The target is a DUF1735 domain-containing protein from Lutibacter.

Target sequence: MKPLKLSTIILLLITTFSCTKNVDFDQVDAVEITPSYLITLVYFELYAPDFLDSVNTEVPLQLDIVKAPLKDVPQKHLEKVEFTIQTTNVFNRNFNAQIVFFDVNQNPIYELDPIVIPANSNELITIIEIPTEDLHYIFETEFFAFFLELRPSDDGSVILPGDDSYVEFKSSVELFLRYKTI

Starting binder sequence: GRATLRFENISRDLFDDILHALFDARQEEDAVFRGFIQPLSPDGSRLDLRINFDDAEVADRFEREFGGTLLSRN

Modelled complex:
């Protein structure tokens, strides 16, 4: 029966102690979790007849109203809000879009920066960040109203009923949250 | 069935009443619609309004309350 060497036992003890000092449980308390949530808002696709009345005169302004899908947003953890607008415009005409926030009493309370939809644009992405001082409007919002304006033509041309051009509007909001772990 | 309701040369006050009812319909029953607005005066005091409703029964209710001309029903 061979005796165990004292140096072998000491080496085993040293290797077991070195593994336990790389973890500091107090540093876990400083970890921040930054989830984000993407919420679809409005989608529409409009063709030449949609911009014309019964005698083929242009109708310049359209309105859509959607419920804001923002109930249950945790106010104290909301760090950033971004609206993402993606547009395709096959018309040889410019459009402007406006998104207005309405409260539960149907009063307008906030308005995004105007969204330019240039003639002959494809999959144009517009990103609008809500300034930090304005984030409180997110919690007061019950509705979004979407206004679409057909801008006057640069050359005096008009939309014809046989025009197969279209405008497509996609929108979403991304909510960026921050949580501290205890 | 879909339906279209048209208002011609309406006042801003009537437009505002219709707009509030559109907000209510969206909130209470998820009504689907799109409005089409033609200002007739520079100050917006007179306008034409056309509303496309996805549900003809909602359009009928708006016609009974606010008037207008029901153009189509599918």
């Amino acid at each position: 029966m061979k005796p165990l060497k004292l140096s072998t036992i000491i080496l085993l003890l040293i290797t077991t102690f070195s593994c336990t000092k790389n973890v500091d449980f107090d540093q876990v308390d400083a970890v921040e979790i930054t989830p984000s949530y993407l919420i679809t808002l409005v989608y529409f696709e409009l063709y030449a007849p949609d911009f014309l009345d019964s005698v083929n005169t242009e109708v310049p302004l359209q309105l859509d109203i959607v419920k804001a899908p923002l109930k249950d947003v945790p106010q104290k953890h909301l760090e950033k809000v971004e609206f993402t607008i993606q547009t395709t415009n096959v018309f040889n005409r410019n459009f402007n879009a406006q998104i207005v926030f309405f409260d539960v009493n149907q009063n307008p309370i906030y308005e995004l920066d105007p969204i330019v939809i240039p003639a002959n644009s494809n999959e144009l992405i517009t990103i609008i960040e809500i300034p930090t001082e304005d984030l409180h409007y997110i919690f007061e919002t019950e509705f979004f109203a979407f206004f679409l304006e057909l801008r006057p033509s640069d050359d005096g041309s008009v939309i014809l009923p046989g025009d197969d051009s279209y405008v497509e509007f996609k929108s979403s909001v991304e909510l960026f949250l921050r949580y501290k772990t205890i | 069935g879909r339906a279209t309701l048209r208002f011609e040369n309406i006042s801003r006050d009537l437009f505002d009443d219709i707009l509030h009812a559109l907000f209510d319909a969206r909130q209470e029953e998820d009504a689907v619609f799109r409005g089409f607005i033609q200002p007739l005066s520079p100050d917006g005091s007179r306008l034409d309004l056309r509303i496309n409703f996805d549900d003809a029964e909602v359009a009928d209710r708006f016609e009974r309350e606010f008037g207008g001309t029901l153009l189509s029903r599918n």

Every statement about binding here rests on a predicted interface, so structures and outcomes alike are computed rather than measured.

## Round 1: R26L

Swap in R26L and the binder is predicted to bind far more strongly. In the binder's first helix, Arg26 rests against target Ile65 and hydrogen-bonds to its backbone. Leu26 gives up that bond but lies against a wider patch of the target: Ile65, Val66, Lys67 and Phe143. This largely nonpolar surface probably suits a compact hydrophobic side chain better than a charged one, especially with the target's positive Lys67 nearby. R26L enters the working design.

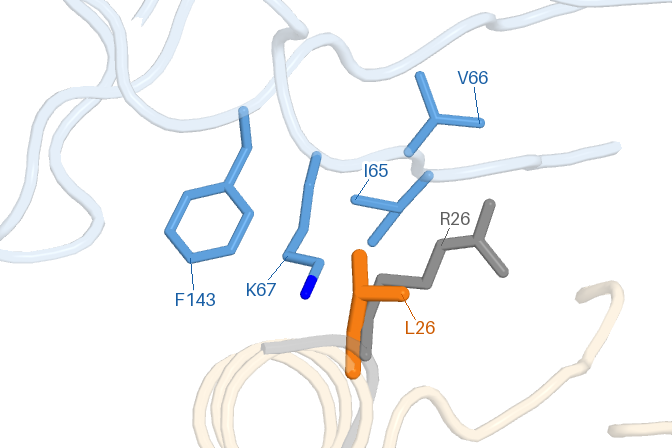
R26L beside target Ile65, Val66, Lys67 and Phe143, with the old side chain in gray, the new one in orange and target residues in blue. Only one of the repeated predictions is pictured each time, with dashes for its possible hydrogen bonds; a bond that most other predictions lack is treated as absent in the text.

## Round 2: I37D

Against the target, the I37D variant is predicted to perform far worse than the working design. Ile37, in the binder's second strand, pairs backbone to backbone with target Leu61 and also nestles against it. With Asp37, the binder cannot be placed on the target with confidence, so its new contacts are unknown. A likely cause is the cost of burying a charge beside a leucine where the two strands meet. Ile37 stays.

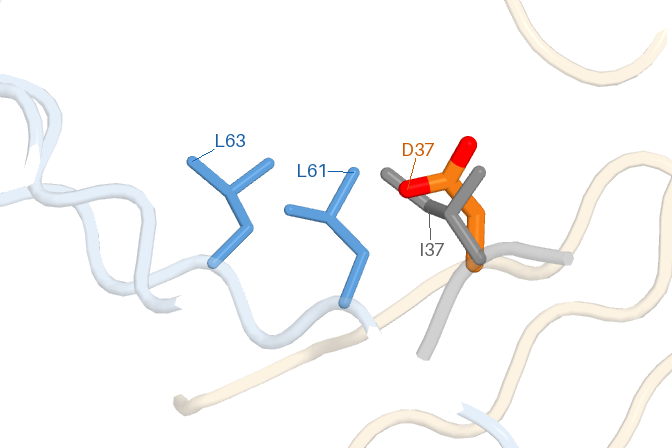
I37D with target Leu61 and Leu63.

## Round 3: Q27S

Here Q27S is examined, and predicted binding is essentially unaffected. Gln27, in the binder's first helix, leans on target Phe143, and the shorter serine does the same. The long amide side chain therefore seems to add little. The working design keeps Gln27.

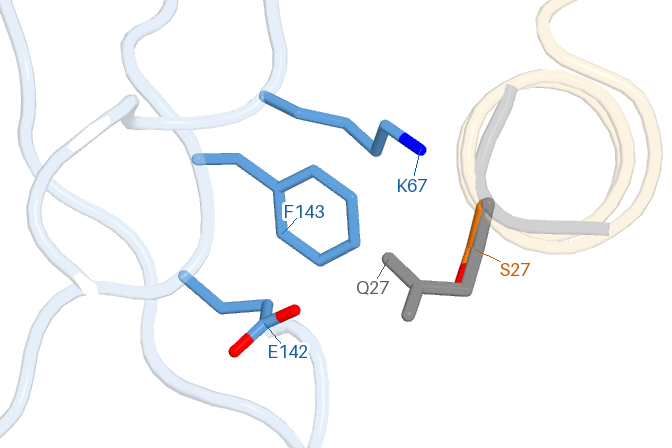
Q27S near target Lys67, Glu142 and Phe143.

## Round 4: D30F

The prediction for D30F is a setback. Asp30 sits in a binder loop and forms a salt bridge with target Lys67, whereas Phe30 finds no lasting partner on the target. The mutation apparently trades a useful charge pair for a ring with nothing to settle against, and it is dropped.

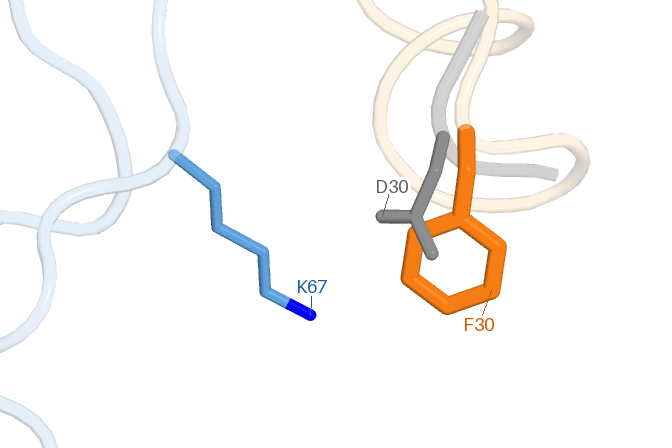
D30F and target Lys67.

## Round 5: R34K and R50I

Swap in R34K and R50I together and the modelled binding ends up weaker. Arg34, in the binder's second strand, makes a salt bridge with target Asp64 and stretches across target Phe44 and Leu46. Lys34 keeps the bridge but leaves those hydrophobic residues and touches target Gln62. In the binder's third strand, Arg50 only grazes target Asp50, Leu52 and Val59, and Ile50 has no stable contact.

Arginine's broad, flat tip may supply packing at position 34 that lysine cannot, but the loss cannot be assigned to either mutation alone. Neither is kept.

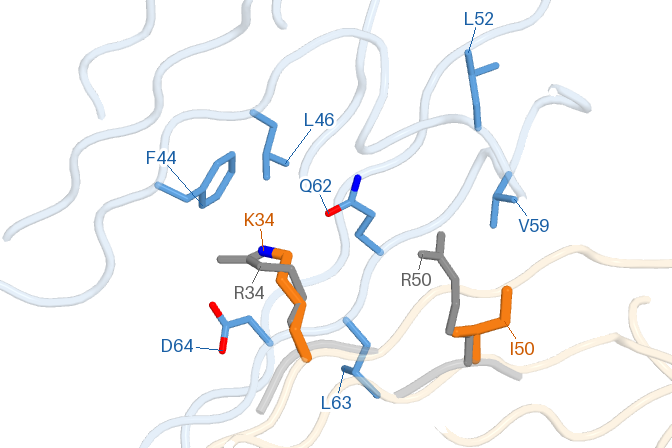
R34K and R50I among target Phe44, Leu46, Leu52, Val59, Gln62 and Asp64.

## Round 6: D24A

The D24A variant is expected to perform worse against the target than the working design. From the binder's first helix, Asp24 hydrogen-bonds to target Gln106. Alanine has no side-chain acceptor and hardly reaches that residue, so the missing bond is the probable cause. Asp24 remains.

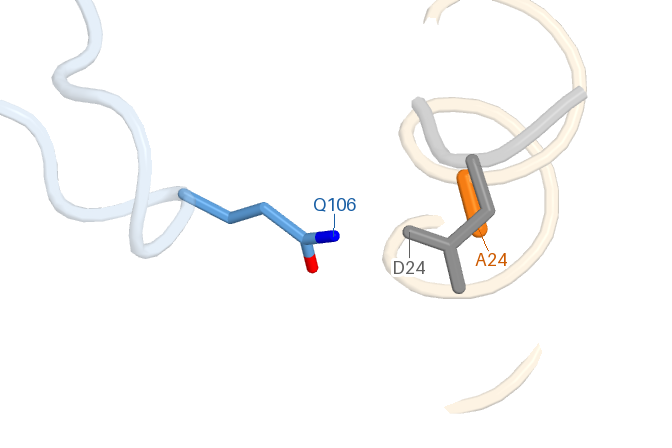
D24A next to target Gln106.

## Round 7: Q38R

This round examines Q38R, which enhances predicted binding. Gln38, in the binder's second strand, touches target Pro60 and hydrogen-bonds to the backbone of target Glu58. Arg38 retains both contacts and reaches further along the target loop, adding a salt bridge with Asp53, a hydrogen bond to the Thr57 backbone and packing against Val59. Elsewhere, binder Phe36 gains contact with target Asp50, and binder Arg50 bonds to that same residue's backbone.

A long, positive hydrogen-bond donor seems well matched to a loop offering an acid and backbone carbonyls. Q38R joins the working design.

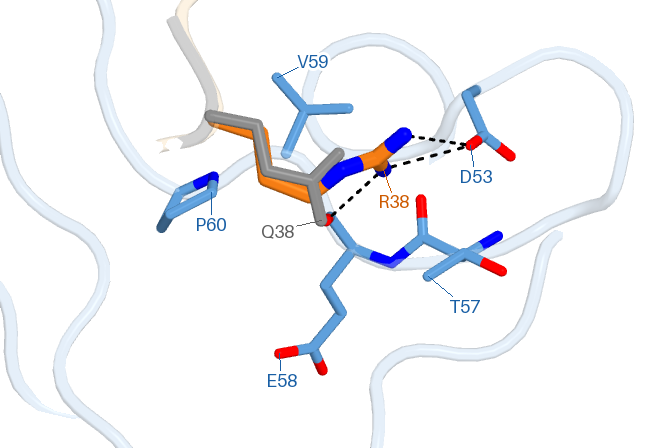
Q38R alongside target Asp53, Thr57, Glu58, Val59 and Pro60.

## Round 8: R38E

For R38E, the computed result is a step backward. Binder Glu38 still touches target Pro60, but it brings a negative charge close to target Asp53 and loses arginine's salt bridge and hydrogen bonds to the loop. The contacts of binder Phe36 and Arg50 with target Asp50 also disappear. Repulsion and lost bonding plausibly both contribute, and Arg38 is retained.

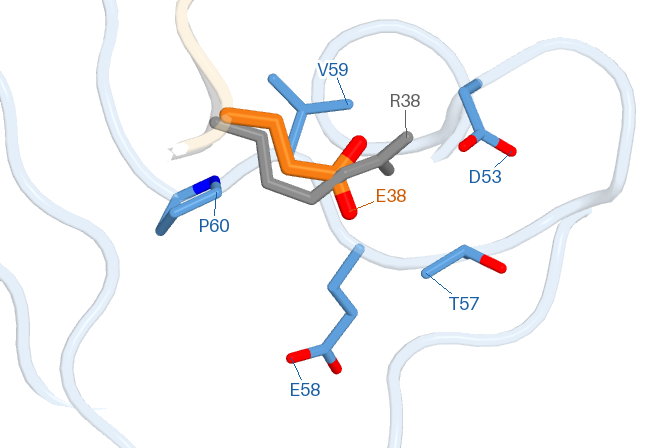
R38E with target Asp53, Thr57, Glu58, Val59 and Pro60.

## Round 9: L19Y

Swap in L19Y and the binder is predicted to bind much like the working design. Leu19, in the binder's first helix, only brushes target Leu63 and Ile65. The larger tyrosine sits against both, and binder Gln27 picks up a contact with target Glu142. The contacts do not explain why this added packing brings no benefit. Leu19 stays.

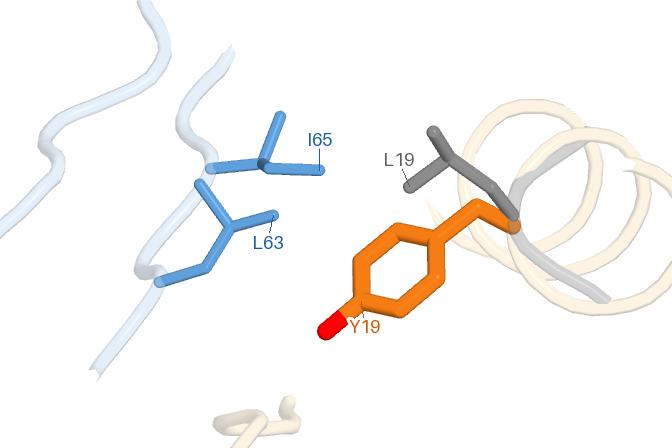
L19Y beside target Leu63 and Ile65.

## Round 10: F36R

Against the target, the F36R variant is modelled as faring worse than the working design. Phe36, in the binder's second strand, lies against target Asp50 and Gln62. Arg36 keeps only the Gln62 contact and, despite its charge, forms no salt bridge with Asp50. Binder Arg50 also loses its hydrogen bonds to the backbone of target Asp50 and Leu52. The ring may both cover this surface and help position Arg50. The mutation is set aside.

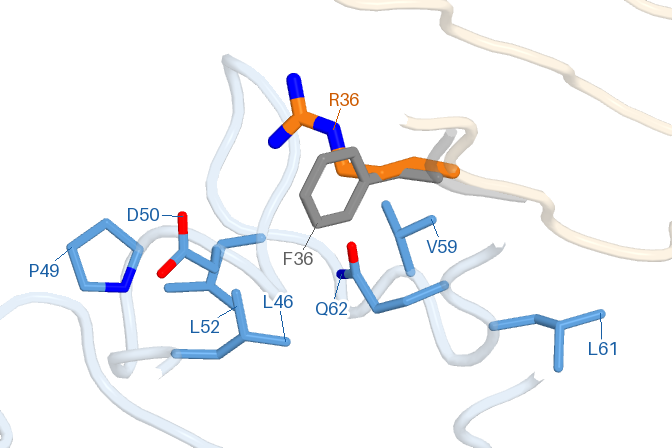
F36R among target Leu46, Pro49, Asp50, Leu52, Val59, Leu61 and Gln62.

## Round 11: R6K and G35I

Here R6K and G35I are examined together, and predicted binding improves. At position 6, in the binder's first strand, arginine and lysine alike just skim target Ser54. In the second strand, Ile35 preserves glycine's backbone hydrogen bond with target Leu63 and adds side-chain packing against it. Binder Pro39 also comes into contact with target Leu61.

Isoleucine favors strand geometry and offers hydrophobic surface, which makes G35I a plausible contributor, but neither mutation is tested alone. Both pass into the working design.

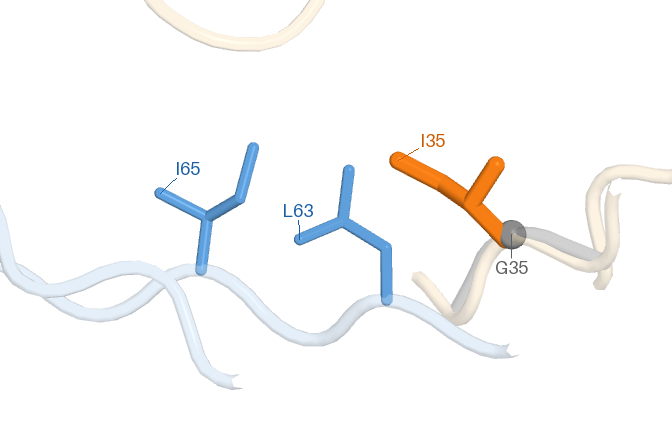
G35I with target Leu63 and Ile65.

## Round 12: L26R and I35A

Taken together, L26R and I35A amount to a predicted setback. Binder Arg26 forms a salt bridge with target Asp64 and bonds to the backbone of target Ile65. It still touches Ile65 and Val66 but no longer covers the target's Lys67 and Phe143. Binder Ala35 keeps the backbone bond to target Leu63 without the packing. Meanwhile, binder Arg34 shifts from target Leu46 and Gln62 to Phe44, and binder Arg50 loses its bond to target Leu52.

The new polar contacts apparently fail to repay the lost packing. This agrees with round 1, although the two mutations cannot be separated here. Leu26 and Ile35 remain.

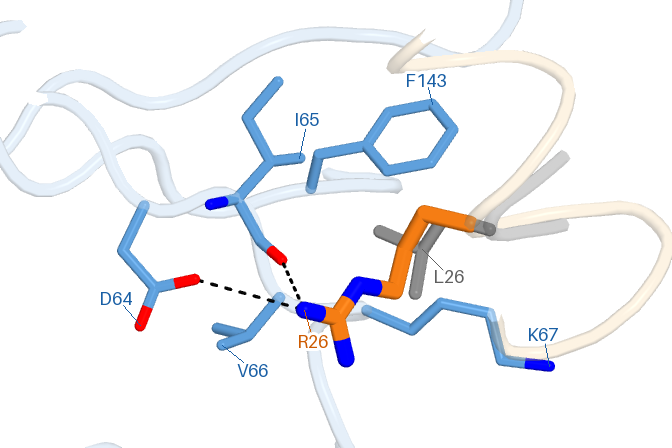
L26R near target Asp64, Ile65, Val66, Lys67 and Phe143.

## Round 13: I35M

Put in I35M and computed binding ends up about level with the working design. Binder Met35 maintains the backbone bond and packing with target Leu63 and extends to target Ile65. Either hydrophobic side chain seems adequate here, with no evident reward for the longer reach. The working design keeps Ile35.

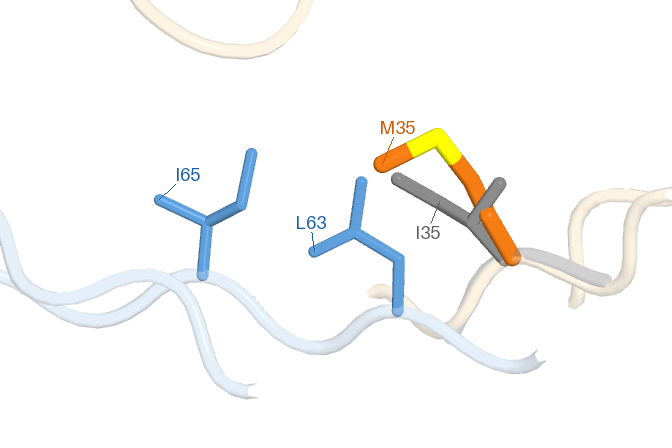
I35M beside target Leu63 and Ile65.

## Round 14: H20D

The H20D variant is predicted to perform on par with the working design. His20, in the binder's first helix, hydrogen-bonds to target Gln106, which Asp20 scarcely reaches. Binder Arg38 gains a contact with target Thr57. The histidine's bond may be worth less than that of binder Asp24, or its loss may be offset by the new contact. His20 stays.

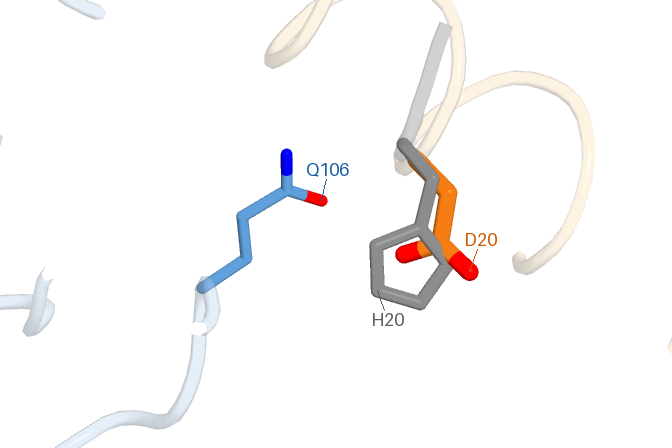
H20D and target Gln106.

## Round 15: R38F

This round examines R38F, which greatly diminishes predicted binding. Binder Phe38 lies against target Asp53 and Val59, but it cannot reproduce arginine's salt bridge with Asp53 or its hydrogen bond to the target's Glu58 backbone. Binder Pro39 moves from target Leu61 to Pro60, and binder Arg34 exchanges target Gln62 for Phe44.

Covering an acid with a nonpolar ring is probably costly. Together with the glutamine and glutamate results, this suggests that the loop favors positive charge and hydrogen-bond donors over bulk alone. Arg38 is kept.

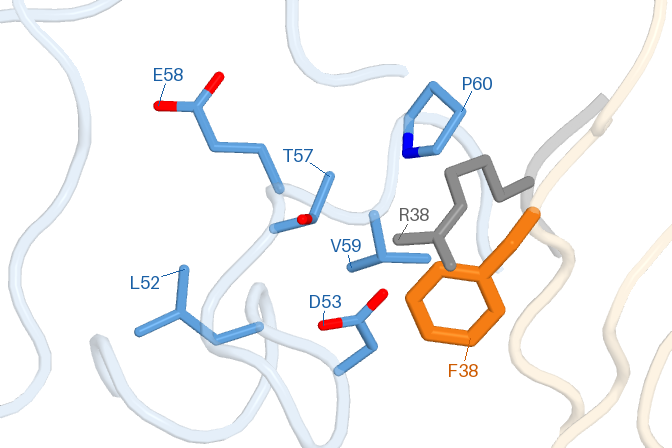
R38F among target Leu52, Asp53, Thr57, Glu58, Val59 and Pro60.

## The resulting design

The best design overall is the one from round 11. It carries R6K, R26L, G35I and Q38R, has a confidently modelled interface, and is predicted to bind far better than the starting binder.

Final sequence: GRATLKFENISRDLFDDILHALFDALQEEDAVFRIFIRPLSPDGSRLDLRINFDDAEVADRFEREFGGTLLSRN

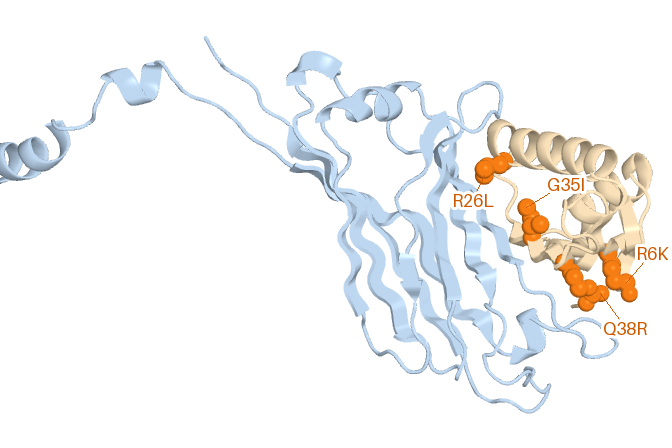
The whole final complex, with the target in pale blue, the binder in pale orange and the side chains that differ from the start as orange spheres.

## What this target wants

The predictions favor a binder strand that pairs with target Leu61 and Leu63 and covers them with hydrophobic side chains: isoleucine at binder position 37, and isoleucine or methionine at 35. Along that strand, they prefer phenylalanine to arginine at 36, and arginine at 38 to engage target Asp53 and the nearby loop backbone. Binder Arg34 and Arg50 also look worth keeping, though they are only tested as a pair.

On the binder's helix, the predictions favor leucine at 26 against the target patch around Ile65 and Phe143. Binder Phe23 and the strand's Phe33 also meet this patch but are never varied. Two binder acids supply useful polar contacts, Asp24 with target Gln106 and Asp30 with target Lys67.

The changes to avoid, by these predictions, are an acid at binder position 37, an acid or aromatic ring at 38, arginine at 26, and nonpolar replacements at 24 or 30. Binder positions 19, 20 and 27 tolerate the mutations tried, and extra contact alone does not guarantee stronger predicted binding.